A phenylalanine on a helix of the target, a glyoxalase-like domain-containing protein, is the meeting point for the strands, helix and tail of a 65-residue minibinder. None of the binders here has been made or assayed, so every structure and outcome is a prediction.

Target sequence: MARDVQITFDCADPAALAAFWAEALGYQVQEPPRGFDSWEQALDAFGVPPEKRNDASAVVDPEGSGPRLFFQRVPEGKQVKNRVHLDVRAAPGLAGDERMAALEAEAERLASHGARRLERHEPAPPLAGGHIVMADPEGNEFCLD

Starting binder: SYPFEPEQKVKSITYEDGRMVIRFLILKAKGKFYLDTEGVLRQITKYEYDRLFKIAIPNLWNLPQ

Predicted complex (target, then binder):
């Protein structure tokens, strides 16, 4: 049987980066533990000091099928190009100009949420459908395809 | 009951049989740091104190909703 995976981001601002990826994937920030109405209430009950309250975050697929994204705060900044990136399927079932128009629209929408465009790669049928390379608000590369 | 009044008392929690169970408590008092595991109190370094949050905070995100 295939194993599930979780994707983890080391980052400077877990809450902000989680909010971005929730927007990019149609995910939701993970709800607090059972018995709490908010993360603030939960963190108060567990005694978490203010300076530790943004040490982690997570976003989940509200449909329950996609992997959880977990975000953990680290002191180290990004130094070089990431060796792993996500491909966000932003134009399912589309090809050619219609595909690229959908990818461009999504790139613009995500730019309004703090992403940055890096590069556009044209379709080269039959081998390549075209894609747009982006950076998230912390500079992590990802693709719209 | 501790031999000091904690300025911070952080619970590291897990669920066992539908109940919250405290795995350990991370404490701070008057510039000193402590770990309470099942009632056994041990003074720890600031490095160990900060490192324990690497366990405690992710655990909160693994509790059942």
């Amino acid at each position: 049987m295939a194993r599930d995976v979780q994707i983890t981001f080391d980052c400077a601002d877990p809450a902000a980066l989680a909010a971005f990826w929730a927007e990019a994937l149609g995910y939701q920030v993970q709800e607090p533990p059972r018995g709490f109405d908010s993360w603030e209430q939960a963190l108060d009950a567990f005694g978490v000091p203010p300076e530790k309250r943004n040490d982690a975050s997570a976003v989940v697929d509200p449909e329950g099928s996609g992997p959880r994204l977990f975000f953990q705060r680290v002191p180290e900044g990004k130094q070089v190009k990431n060796r792993v990136h996500l491909d966000v399927r932003a134009a399912p079932g589309l090809a050619g100009d219609e595909r690229m128009a959908a990818l461009e629209a999504e790139a613009e929408r995500l730019a309004s949420h703090g992403a940055r465009r890096l590069e556009r790669h044209e379709p080269a049928p039959p081998l390549a459908g075209g894609h747009i390379v982006m950076a998230d608000p912390e500079g992590n590369e990802f693709c719209l395809d | 009951s501790y031999p000091f009044e904690p300025e911070q008392k952080v619970k590291s929690i897990t669920y066992e049989d539908g109940r919250m169970v405290i795995r350990f408590l991370i404490l701070k008092a008057k510039g000193k740091f402590y770990l309470d595991t099942e009632g056994v109190l041990r003074q720890i370094t600031k490095y160990e104190y900060d490192r324990l949050f690497k366990i405690a905070i992710p655990n909160l995100w693994n509790l059942p909703q």

That phenylalanine, F46, is surrounded by binder residues K11, I13, M20, L60 and L63. Nearby, the binder's W61 rests among target Q30, W39, A56, S57, A58 and F70. Each variant is built from and compared with the parent, meaning the best design so far.

What happens when Q8E and L63M are made together? Q8, in the binder's first strand, touches target P49, while L63, in its tail loop, lies against target P33 and F46.

Result: The calculation strongly disfavors the pair and finds no reliable binding arrangement. A new charge beside proline or a more flexible side chain at F46 could be responsible, but the effects cannot be separated.

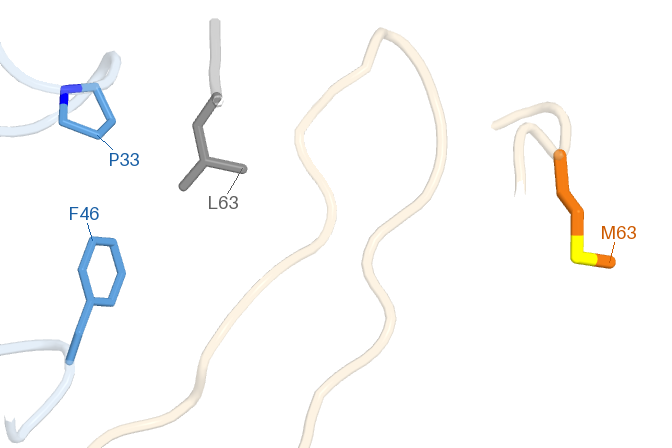
L63M overlaid on the parent's pose, with the old side chain gray, the new one orange, and target P33 and F46 blue. Each close-up shows one of several predicted models, with close polar atoms joined by dashes; a bond that most other predictions lack is treated as absent in the text.

How does F53S fare? F53 extends from the binder's helix to meet target P49 and K52.

Result: By the model, this variant is much less likely to bind, and its placement is uncertain. Serine is probably too small and polar to cover the proline ring and the lysine's hydrocarbon stem.

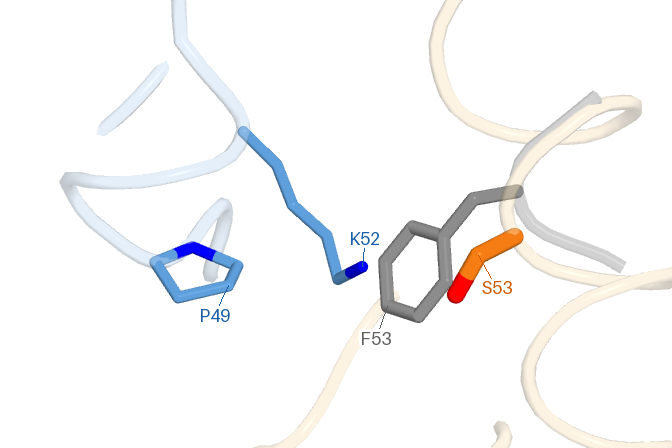
F53S beside target P49 and K52.

What does L60Y do to the binder's helix, where leucine presses against target F46?

Result: It is heavily disfavored, with no dependable complex predicted. Although aromatic rings can stack, tyrosine may be too bulky or too polar for the space leucine fills.

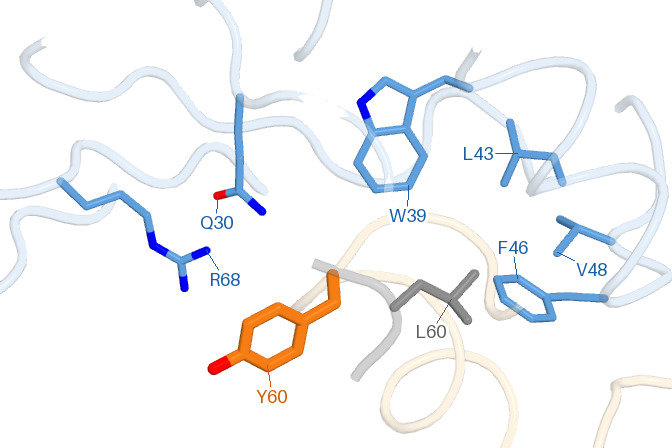
L60Y overlaid on the parent's pose, among target Q30, W39, L43, F46, V48 and R68.

Does Q65G matter at the binder's very end? The glutamine touches target Q30 and makes a backbone hydrogen bond to target R34.

Result: Predicted binding becomes far less likely, and no clear pose emerges. Glycine has no side chain to offer Q30 and may also loosen the tail.

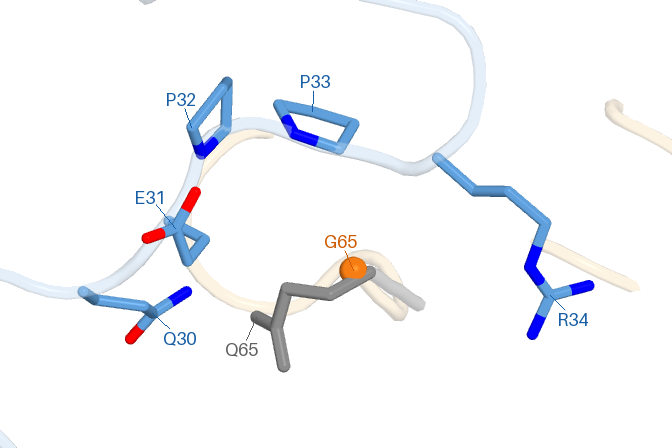
Q65G along the target loop from Q30 to R34.

What follows from F53Y, which adds a hydroxyl to the binder ring resting on target P49 and K52?

Result: The calculation comes down firmly against it and cannot place the binder with confidence. Serine and tyrosine both bring a hydroxyl, so this patch may prefer a wholly nonpolar partner.

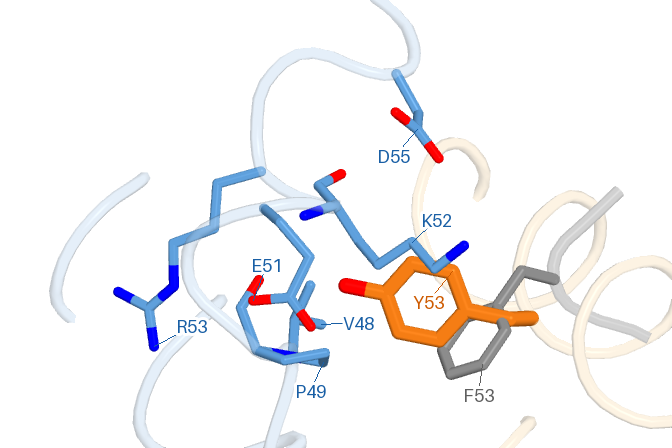
F53Y overlaid on the parent's pose, near target V48, P49, E51, K52, R53 and D55.

How do K11I and Q65N perform together? K11, in the binder's first strand, shares a backbone-to-backbone hydrogen bond with target F46, and Q65 meets target Q30 and R34.

Result: This variant is strongly disfavored, leaving no trustworthy contacts to inspect. Branched isoleucine might crowd the backbone pairing, or the shorter asparagine might fall short of Q30.

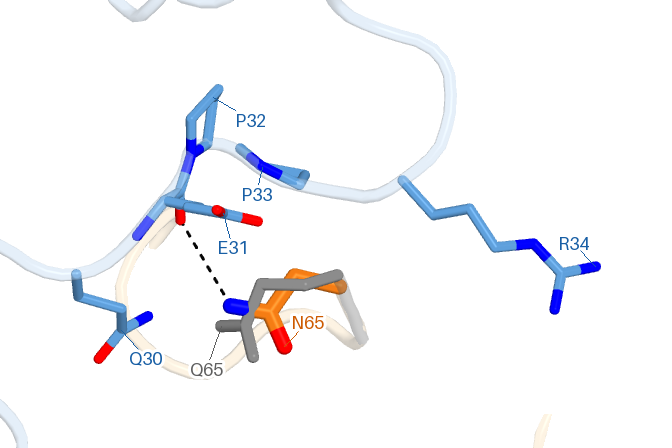
Q65N beside target residues Q30 through R34.

What if L60H puts a histidine where the binder's leucine meets target F46?

Result: The model rates binding much less likely and settles on no firm arrangement. Taken with L60Y, this suggests that flat rings bearing polar groups suit the position less well than an aliphatic side chain.

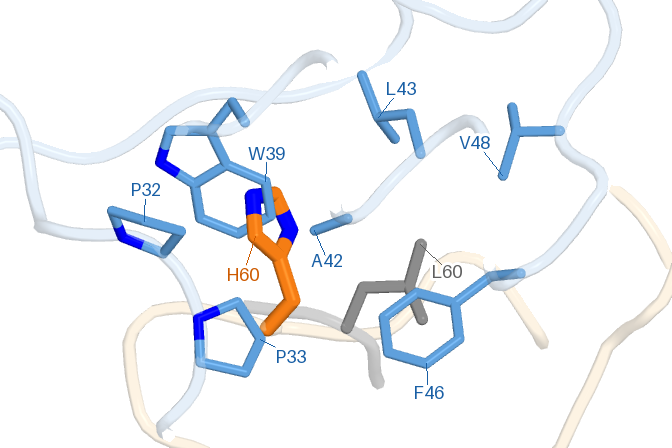
L60H overlaid on the parent's pose, with surrounding target residues including W39, L43 and F46.

What is the effect of K11M, at the binder position whose backbone bonds to target F46?

Result: It is disfavored by a wide margin, and the computed pose is unreliable. Methionine can make the same backbone bond, so that contact does not explain the outcome. Lysine's charge, also removed by K11I, may matter.

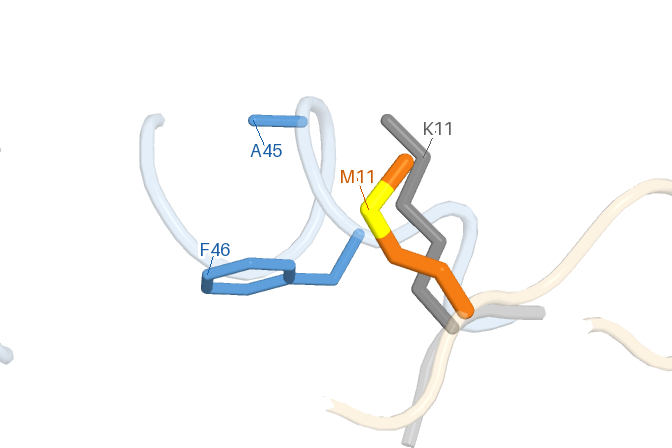
K11M next to target A45 and F46.

Where does combining I57V with P64A lead? The binder's helical I57 touches target V48 and D55, and its tail residue P64 pairs backbone to backbone with target R34.

Result: Binding is far less likely by the model, which yields no convincing complex. Valine may leave a gap at V48, and alanine may relax a tail that proline holds in shape, though neither change is tested alone.

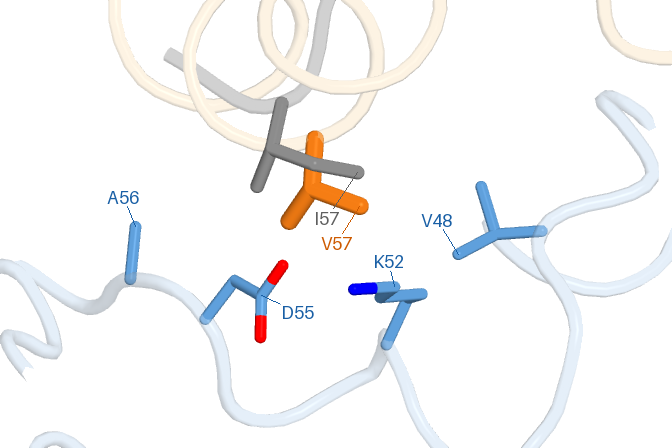
I57V near target V48, K52, D55 and A56.

What comes of E5D, in a binder loop position that makes no lasting contact with the target?

Result: The calculation favors it, and this variant becomes the parent. Aspartate keeps the negative charge on a shorter side chain and likewise makes no lasting contact, so the interface offers no explanation for the gain.

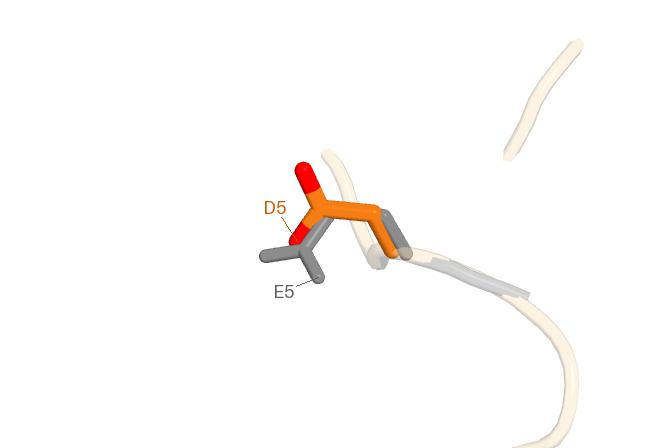
E5D, with no target residue near enough to draw.

With D5 carried forward, how do F53L and N62S fare? In the binder's helix, F53 covers target P49 and K52, and N62 hydrogen-bonds to target R68.

Result: The pair is sharply disfavored, and its position on the target is unresolved. Both side chains shrink, so leucine may cover too little surface, serine may miss R68, or both.

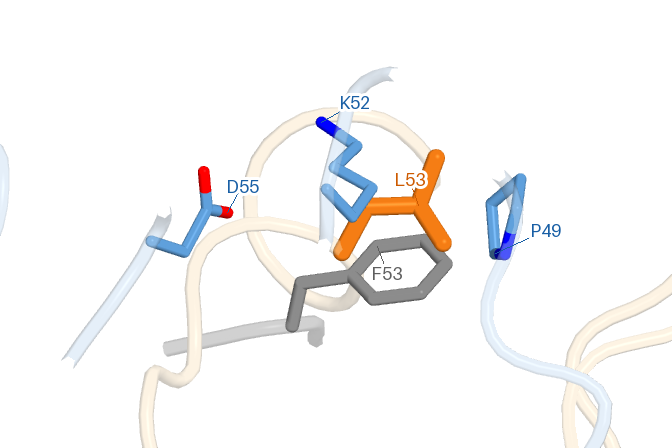
F53L overlaid on the parent's pose, by target P49, K52 and D55.

What happens with Q8F and Y49F? Binder Q8 leans on target P49, which Y49 of the binder's helix only grazes.

Result: The model makes this variant much less likely to bind. Neither phenylalanine stays in contact with the target. Binder V10 leaves target G47, and binder D50 loses its salt bridge to target K52, although K11 gains a hydrogen bond to the backbone of target A45. The binder appears to shift, through either change or both.

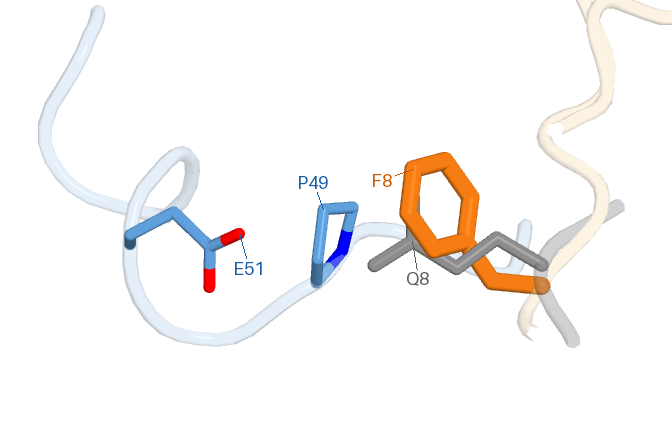
Q8F with target P49 and E51.

How is the charge reversal E7K received? E7 lies in the binder's first strand, without a regular partner on the target.

Result: The calculation strongly disfavors it and gives no credible pose. Direct contacts do not account for this, though altered electrostatics within the binder might.

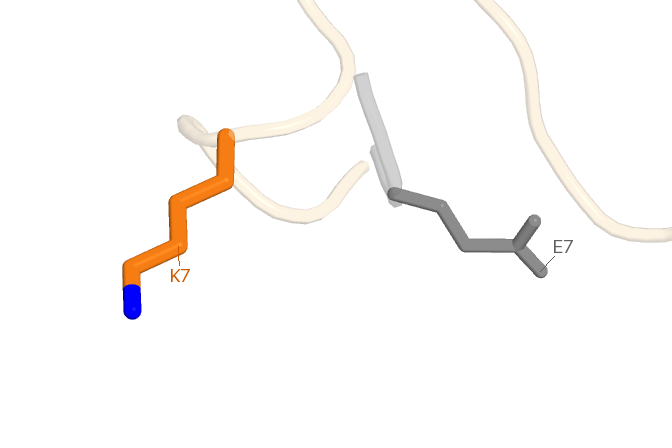
E7K overlaid on the parent's pose, with no target residue in drawing range.

What about P6I, which replaces a binder loop proline that has no steady hold on the target?

Result: Computed binding is far less likely. I6 also stays off the target, while binder K11 gains a hydrogen bond to the backbone of target A45 and binder M20 gains contact with target F36. Added contacts do not explain a loss; perhaps proline's rigidity helps shape the loop.

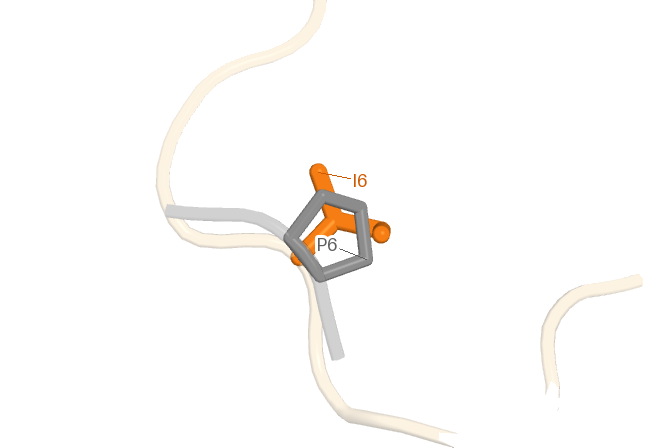
P6I, with no target residue close enough to show.

Does F33Y make a difference? This phenylalanine, in the binder's third strand, does not consistently touch the target.

Result: It is heavily disfavored, although tyrosine makes no consistent contact either. The cause is not visible at the interface, and the hydroxyl may instead disturb the binder's own packing.

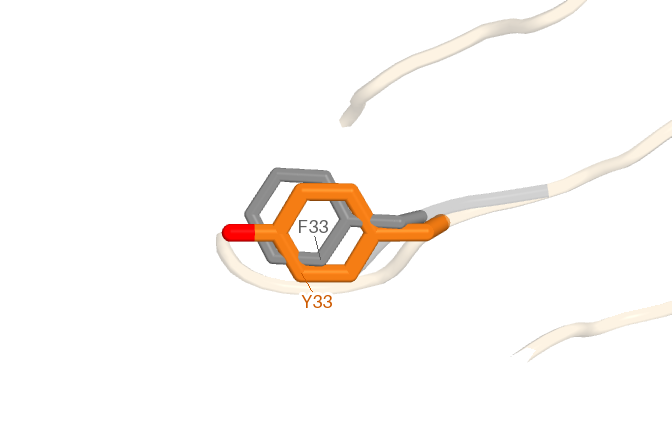
F33Y, too far from the target for any of its residues to appear.

How do M20W and Y49L compare with the parent? In the current parent, M20 on the binder's second strand just brushes target R34, and binder Y49 skims target P49.

Result: By the model, they make binding much less likely. W20 reaches target F46, but binder L49 has no stable contact and Q8 comes away from target P49. The large indole might displace its neighbors, or losing tyrosine might remove support for Q8.

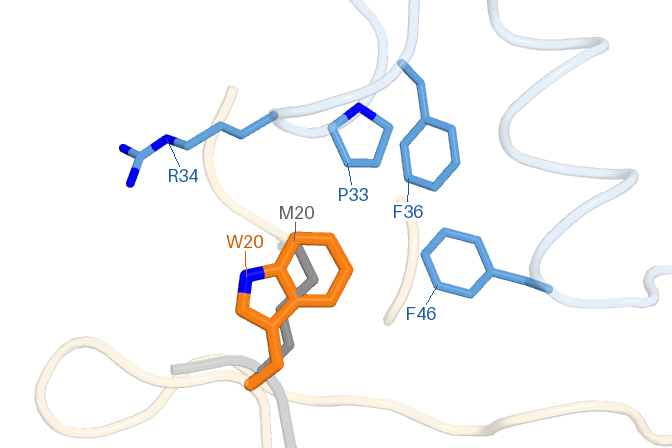
M20W among target P33, R34, F36 and F46.

What do K28S and P58I do together? K28, in the binder's second strand, has no persistent target contact, while P58 in its helix sits against target F70.

Result: The calculation strongly favors this variant, which becomes the parent. I58 keeps the contact with F70, S28 remains unengaged, and binder L60 now reaches target W39. Binder V10, D50 and I57 give up their respective contacts with target G47, K52 and D55. Isoleucine plausibly fits the aromatic ring better and restores a backbone NH to the helix, but K28S may share the credit.

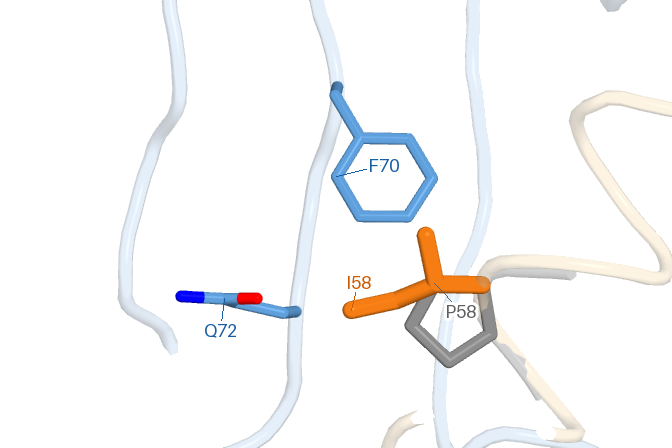
P58I facing target F70 and Q72.

The best design overall carries E5D, K28S and P58I. It has a confidently predicted interface and is far more likely than the starting binder to bind, by the model.

Final binder: SYPFDPEQKVKSITYEDGRMVIRFLILSAKGKFYLDTEGVLRQITKYEYDRLFKIAIINLWNLPQ

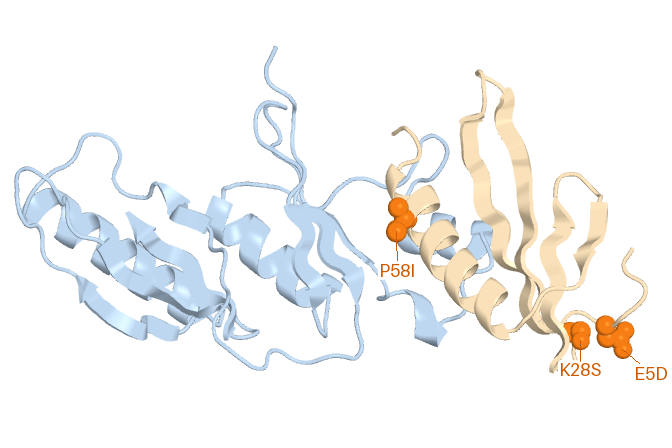
The whole final complex, with the target pale blue, the binder pale orange, and the side chains changed by E5D, K28S and P58I as orange spheres.

For this target, the predictions favor a largely nonpolar helix face. Binder W61 spreads over the surface around target W39, A56 to A58 and F70, with I58 beside it on F70 and I57 on target V48. Aliphatic side chains at binder positions 13, 60 and 63 enclose target F46, and phenylalanine at 53 covers target P49 and K52. Hydrogen bonds frame this core, running from the binder's K11 backbone to F46, W61 backbone to Q30 and R68, N62 to R68, and P64 backbone to R34. The salt bridge from binder D50 appears dispensable.

The predictions also favor keeping the binder's K11 and Q65, and avoiding polar rings at 60 and serine or tyrosine at 53. Support for keeping Q8, I57, N62, L63 and P64 is less direct, because they are changed only in pairs. Positions away from the interface call for care too, since P6I, E7K and F33Y are each strongly disfavored by the calculation.